Side-chain swaps in a nanobody against a Planctomycetota sigma factor domain protein

The target is a Planctomycetota protein containing an RNA polymerase sigma factor 70 region 4 type 2 domain.

Target sequence: MTAEAVGNPSDENADELTRIRLARAGDAAAWAELFEPHRARLRRIIDLRLDRRVRGRIDPSDVVQEVAIEAVRLLPKYLETPEMPLFLWLRWLTGKTMQALHRRHLGVQAREVGREVRLDNWPMPEASSVAIAAQLVDKAYTPSRAAARSEQKLRLQQAIDSLDPIDREVLVLRHFEELTAEESARVLGIDRSAASKRYMRALKRLKAHIEAMPGGAGSFRL

Starting nanobody (VHH): QVQLQESGGGLVQAGGSLRLSCAASGSIFIIVSMGWYRQAPGKEREQVAGIMLLGTTNYADSVKGRFTISRDNDTVYLQMNSLKPEDTAVYYCAADVVLPDSGGPIEEYWGQGTQVTVSS

This is the structural model for those sequences.
Amino acid sequence: MTAEAVGNPSDENADELTRIRLARAGDAAAWAELFEPHRARLRRIIDLRLDRRVRGRIDPSDVVQEVAIEAVRLLPKYLETPEMPLFLWLRWLTGKTMQALHRRHLGVQAREVGREVRLDNWPMPEASSVAIAAQLVDKAYTPSRAAARSEQKLRLQQAIDSLDPIDREVLVLRHFEELTAEESARVLGIDRSAASKRYMRALKRLKAHIEAMPGGAGSFRL
Amino acid sequence: QVQLQESGGGLVQAGGSLRLSCAASGSIFIIVSMGWYRQAPGKEREQVAGIMLLGTTNYADSVKGRFTISRDNDTVYLQMNSLKPEDTAVYYCAADVVLPDSGGPIEEYWGQGTQVTVSS
Repeated sequence: MTAEAVGNPSDENADELTRIRLARAGDAAAWAELFEPHRARLRRIIDLRLDRRVRGRIDPSDVVQEVAIEAVRLLPKYLETPEMPLFLWLRWLTGKTMQALHRRHLGVQAREVGREVRLDNWPMPEASSVAIAAQLVDKAYTPSRAAARSEQKLRLQQAIDSLDPIDREVLVLRHFEELTAEESARVLGIDRSAASKRYMRALKRLKAHIEAMPGGAGSFRL
Repeated sequence: QVQLQESGGGLVQAGGSLRLSCAASGSIFIIVSMGWYRQAPGKEREQVAGIMLLGTTNYADSVKGRFTISRDNDTVYLQMNSLKPEDTAVYYCAADVVLPDSGGPIEEYWGQGTQVTVSS
């Protein structure tokens, strides 16, 4: 039995590299096996960060498909960085794709780059507080009337808007993009301790803003 | 990690009242909704009452006018009046927590349940 047949953590990495090589050679099934586990997370990134004006012209599903096509084309480049997890590389490519779409379709508005968060020397569009709030409310388990759900969404959006952009970003990375603490630190370009402190601060600030709102989380206490 | 603990269940005569409580505890958490569910023997679990972030409530038709859900901080209550034998069930507290310690945007948490028995 070869080491490749032993069921240890490195077997998944070896299997992934094998599938990457097959996908580079044109094996569609291998590519599907590599990409499909990440599709939902990449779609969530796009749902949060693609500008509303672009979403009116281009469906987020089409953006995911463009990323998949570009990723196959760029696989030789990915093989030059074998220690980078496939998802982080796909995430980087997704950010690049969204930035290109913003430039192409918005022109002047895309030049307002002050609303971008710099990540690993390739700026990522800022996540929308409207989209963040929607995902928090639309997935809530408890049934509610549409008007009540809309008001709750607005209140969460307001609380999210009150956060500093970096605090909002840390929450997005950890909870919506599901990055580990170490992956989040790498993306933010800071050490793990600093990332953890920002994360705890962001959670505390969000909770405090919600609790201070009239009729919102503050009413939990009033 | 959020934990939900129910209390207040028990045996009561038809026409009587009970008040259920559910306390949420844990590290930093943000609850956007809480509710009460029940499951009678041989039946599927059903929502009894819910309360949203801003205090909006909803009730199953079978309990409207008899049950009242309310919330005080991280504790939710179910005041059950004019109890009927068909209200006999295990009552579960549930909460939707945003930005949970386990990761992801939102997660549903459940209590262990408390038995309510209404004798005829």

The site is largely helical, spanning target residues Q135 to L156, R174 to E178 and Y199 to F220, with loops that include A140 to R145 and the stretch after M213. Numbering is sequential along each chain and follows no antibody scheme. All structures here are modeled, so every effect on binding is a prediction.

Round 1. L99G in CDR3 leaves predicted affinity about the same. The leucine rests against target L171, H175, F176 and L203, whereas glycine makes a backbone hydrogen bond to target Y199. The pose shifts, and new contacts, including a hydrogen bond from binder T56 to target Q152, may offset the lost packing. The starting design stays.

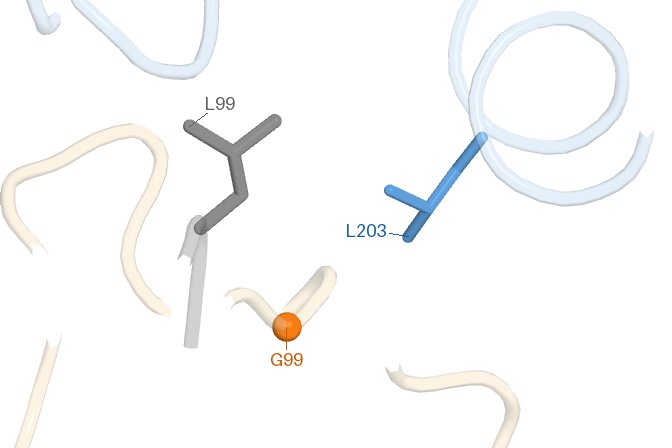
L99G near target L203, with the old binder laid onto the new pose (old side chain gray, new orange, target blue). Here and below, any dashes link polar atoms that lie close in one sampled model; a bond that most other predictions lack is treated as absent in the text.

Round 2. M52N/P100R, in CDR2 and CDR3, is strongly disfavored by the calculation and is dropped. Beforehand, binder M52 lies against target S144, and P100 grazes target H175. The variant has no reliable pose. Both swaps make a nonpolar side chain polar, but their effects cannot be separated.

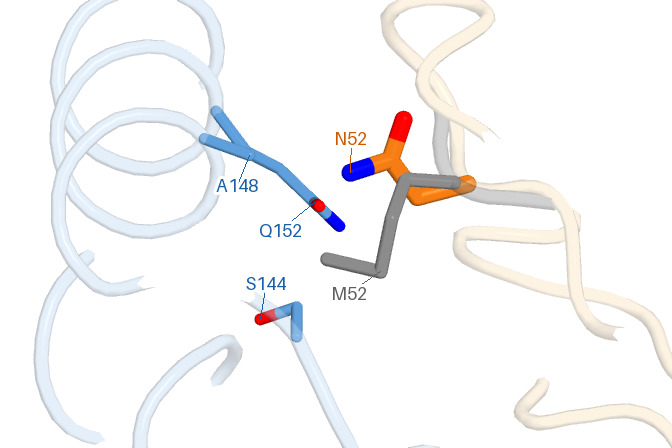
M52N laid onto the earlier pose, near target S144, A148 and Q152.

Round 3. With G104L in CDR3, predicted affinity falls sharply. The glycine backbone hydrogen bonds to target H175, while the leucine variant cannot be placed with confidence. The loop may need glycine's backbone freedom or lack room for a side chain, and G104 stays.

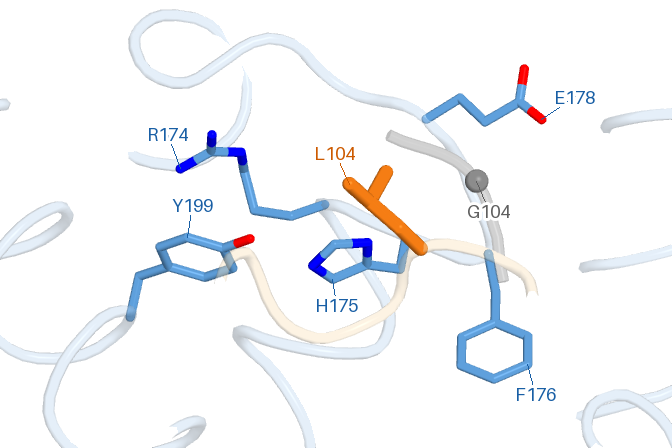
G104L laid onto the earlier pose, near target R174, H175, F176, E178 and Y199.

Round 4. E108F in CDR3 comes out far ahead in the prediction and becomes the best design so far. Both side chains contact target Y141, but an aromatic ring probably suits the tyrosine better than a carboxylate, which is costly to shield from water. Elsewhere, binder S33 adds packing against target T142, and binder D74 moves near the like-charged target E211.

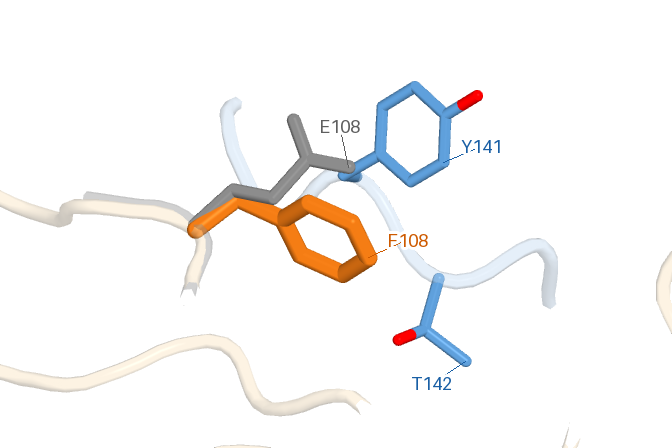
E108F beside target Y141 and T142.

Round 5. P100Y/P105H in CDR3 is far inferior by the score and is dropped. In the best design so far, P100 sits against target Y199, M200 and L203, while P105 meets target F176 and hydrogen bonds through its backbone to H175. No dependable pose emerges for the variant. The prolines plausibly supply both compact packing and loop rigidity, though either swap could explain the loss.

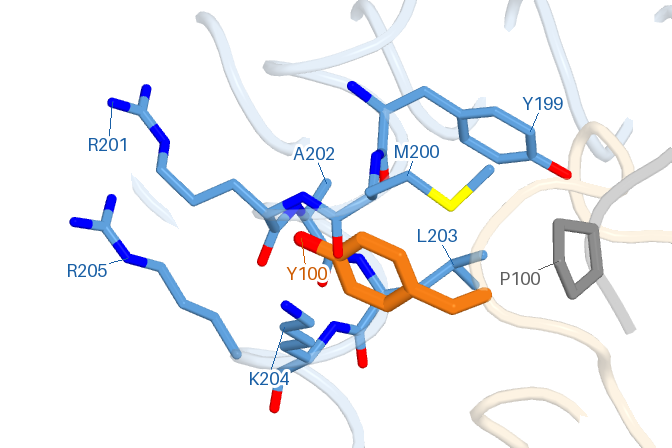
P100Y laid onto the earlier pose, along target Y199 to R205.

Round 6. I106R/F108E in CDR3 is expected to reduce affinity greatly and is not kept. Binder I106 contacts target L136, K139 and A140, and F108 contacts target Y141; the variant's placement is uncertain. F108E undoes the gain of round 4, so although arginine near target K139 might be repelled, its own cost is unknown.

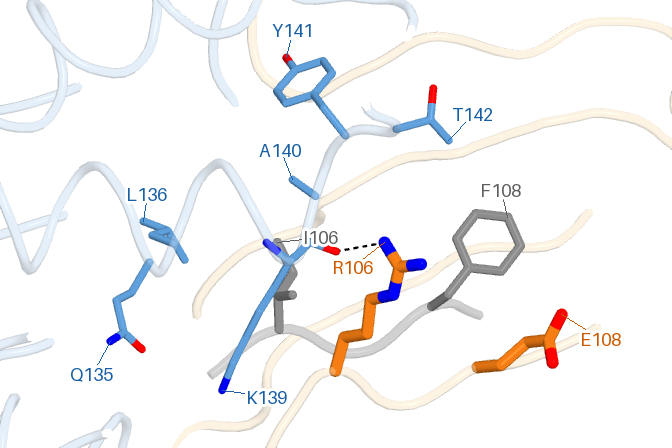
I106R/F108E with target Q135, L136 and K139 to T142.

Round 7. L53I/T57R in CDR2 is favored by the calculation, and both swaps carry forward. Position 53 touches target L156 and I210 before and after, and position 57 has no consistent contact in either form. Binder L54 gains packing against target L156 and a backbone hydrogen bond to R155, and binder T56 trades target A148 for a hydrogen bond to Q152. Binder I106 leaves target K139 and A140. CDR2 may be seating better, but neither swap can take sole credit.

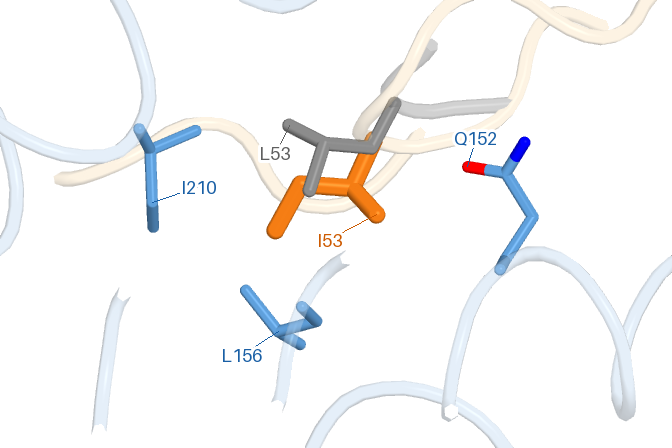
L53I with target Q152, L156 and I210.

Round 8. I53G/L54P in CDR2 comes out far behind in the prediction and is dropped. Before the swaps, I53 meets target L156 and I210, while L54 lies against target R155, L156 and M213 and makes backbone hydrogen bonds to Q152 and R155. The variant lacks a trustworthy pose. Glycine removes a hydrophobic side chain, and proline restricts the backbone and removes its amide hydrogen, so either could unseat the loop.

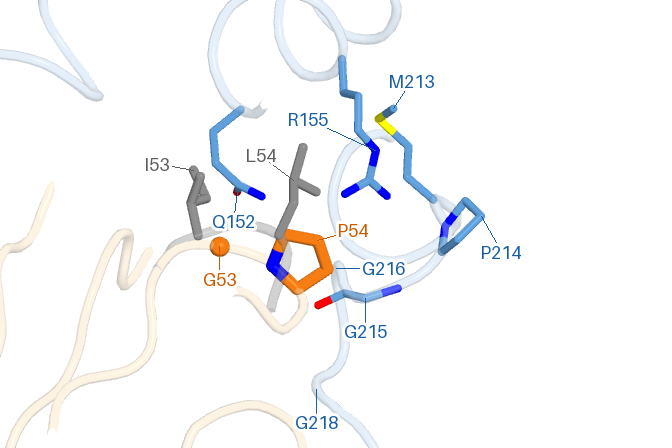
I53G/L54P laid onto the earlier pose, near target Q152, R155 and M213 to G216.

Round 9. With S33Q in CDR1, predicted affinity falls steeply, so serine stays. Glutamine still touches target T142 but loses serine's hydrogen bond to it. Some contacts appear elsewhere, but the salt bridge from binder D74 to target K207 disappears, as does the backbone hydrogen bond from binder N73 to target A217. The longer side chain probably overshoots its partner and disturbs the wider fit.

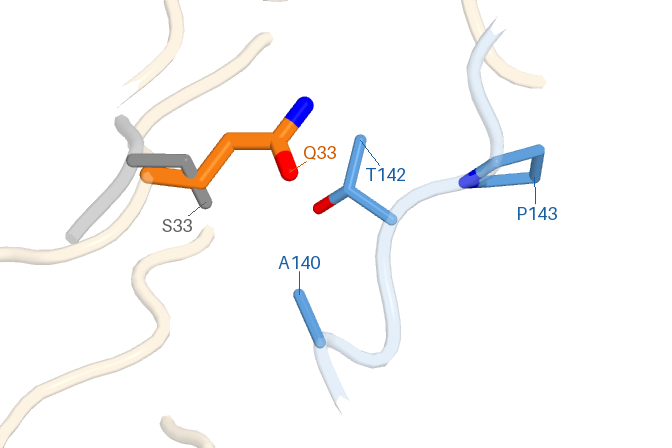
S33Q beside target A140, T142 and P143.

Round 10. L54F/L99V, in CDR2 and CDR3, is expected to enhance affinity and gives the new best design so far. F54 keeps leucine's packing against target R155, L156 and M213 and adds Q152, I210 and G216, though the backbone hydrogen bond to R155 is lost. Position 99 only brushes target H175 and Y199 with either residue. Binder I53 moves from target L156 to Q152, and binder V98 and P105 gain target L136 and Q135, respectively. The broader ring is a plausible cause, but the swaps are not tested separately.

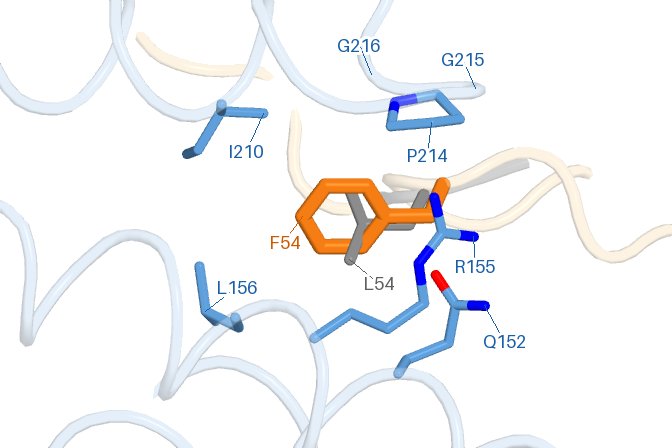
L54F among target Q152, R155, L156, I210 and P214 to G216.

Round 11. F29L/I53S, in CDR1 and CDR2, is heavily disfavored by the calculation and is dropped. Binder F29 hydrogen bonds through its backbone to target K207, and I53 rests on target Q152 and I210. The variant cannot be placed reliably. Serine may be too small and polar for position 53, or the F29 ring may help shape CDR1.

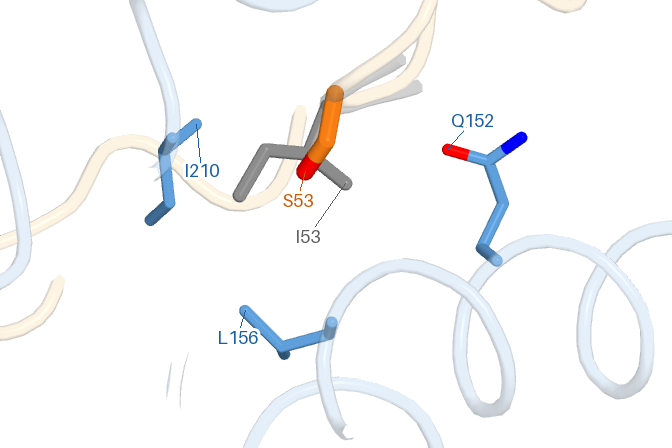
I53S laid onto the earlier pose, near target Q152, L156 and I210.

Round 12. I53E in CDR2 is far inferior by the score, and isoleucine stays. The design goes from packing against target Q152 and I210 to having no credible pose. This swap isolates position 53 and suggests that a carboxylate is poorly tolerated in its partly hydrophobic surroundings. A need for nonpolar bulk would also fit the glycine and serine variants.

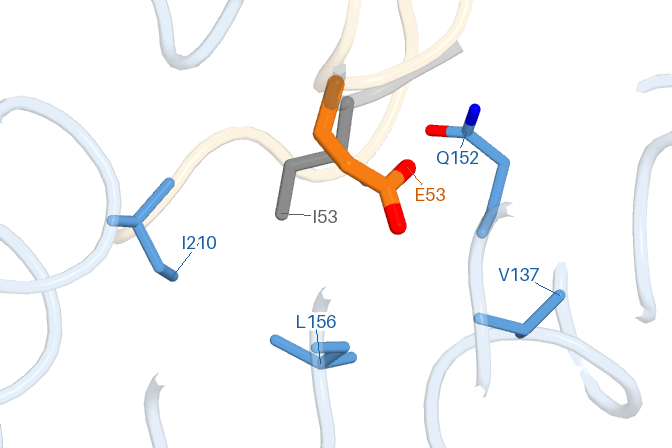
I53E laid onto the earlier pose, near target V137, Q152, L156 and I210.

Round 13. I30F/P100A, in CDR1 and CDR3, is expected to reduce affinity greatly and is not kept. I30 contacts target L206 and K207, while F30 retains only L206. Alanine gives up proline's packing against target Y199, M200 and L203 and merely skims H175 and Y199. Binder F29 also loses its hydrogen bond to target K207. Too much bulk at 30, too little at 100, or both may outweigh the packing gained elsewhere.

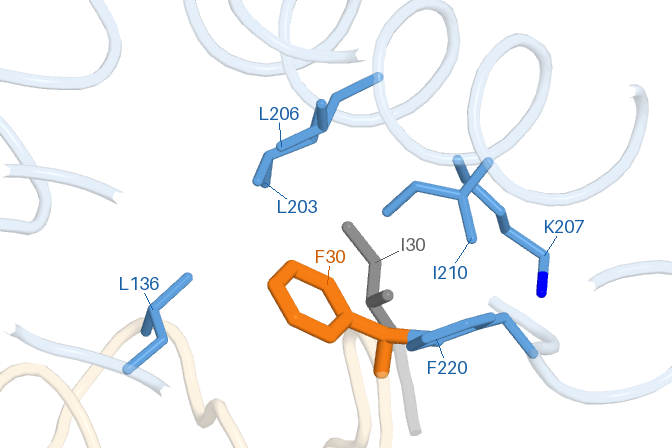
I30F among target L136, L203, L206, K207, I210 and F220.

Round 14. M52Q in CDR2 comes out about level in the prediction, so methionine stays. Methionine touches target S144, A148, R149 and Q152, while glutamine keeps only Q152. The contacts do not explain why this costs so little.

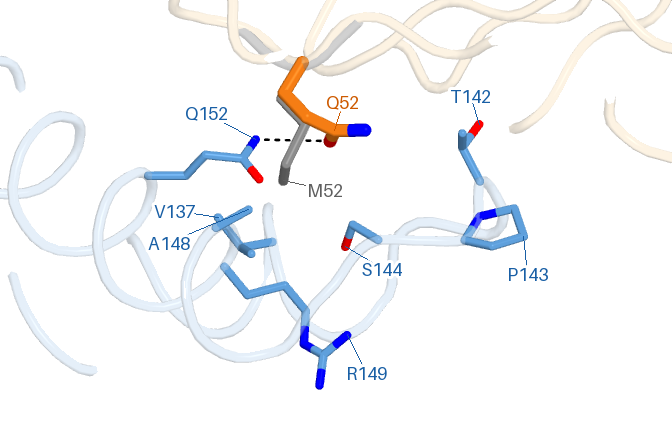
M52Q near target S144, A148, R149 and Q152.

The best design overall is that of round 10, L53I/L54F/T57R/L99V/E108F. It is far ahead of the start in the prediction, and its interface is modeled with confidence.

Final sequence: QVQLQESGGGLVQAGGSLRLSCAASGSIFIIVSMGWYRQAPGKEREQVAGIMIFGTRNYADSVKGRFTISRDNDTVYLQMNSLKPEDTAVYYCAADVVVPDSGGPIEFYWGQGTQVTVSS

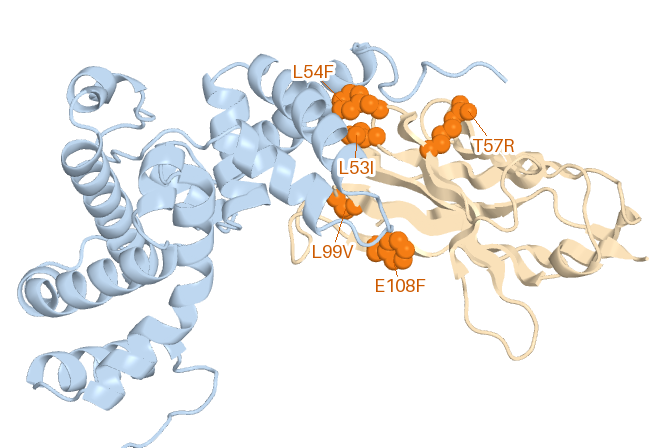
The final complex, with the target pale blue, the binder pale orange and side chains that differ from the start as orange spheres.

The predictions favor a binder that pairs hydrophobic packing with a few well-placed polar bonds. The clearest gain is phenylalanine over glutamate at binder position 108, against target Y141. In CDR2 they favor an aliphatic residue at 53, near target I210, and a large hydrophobic one at 54, by target R155, L156 and M213, although I53 and F54 each arrive with a second swap. At binder position 33 they favor a small hydrogen-bonding side chain facing target T142, and at 104 they favor glycine.

Paired swaps give less direct support for keeping binder F29, I30, P100 and P105. Binder D96 hydrogen bonds to target Y141 and T142, and binder D74 and D101 form salt bridges with target K207 and R174, but these aspartates are untested. Binder position 99 appears tolerant of smaller residues, and 52 accepts glutamine. The calculations argue against a negative charge or a small side chain at 53, against glutamine at 33 or leucine at 104, and against replacing both CDR3 prolines with aromatic residues.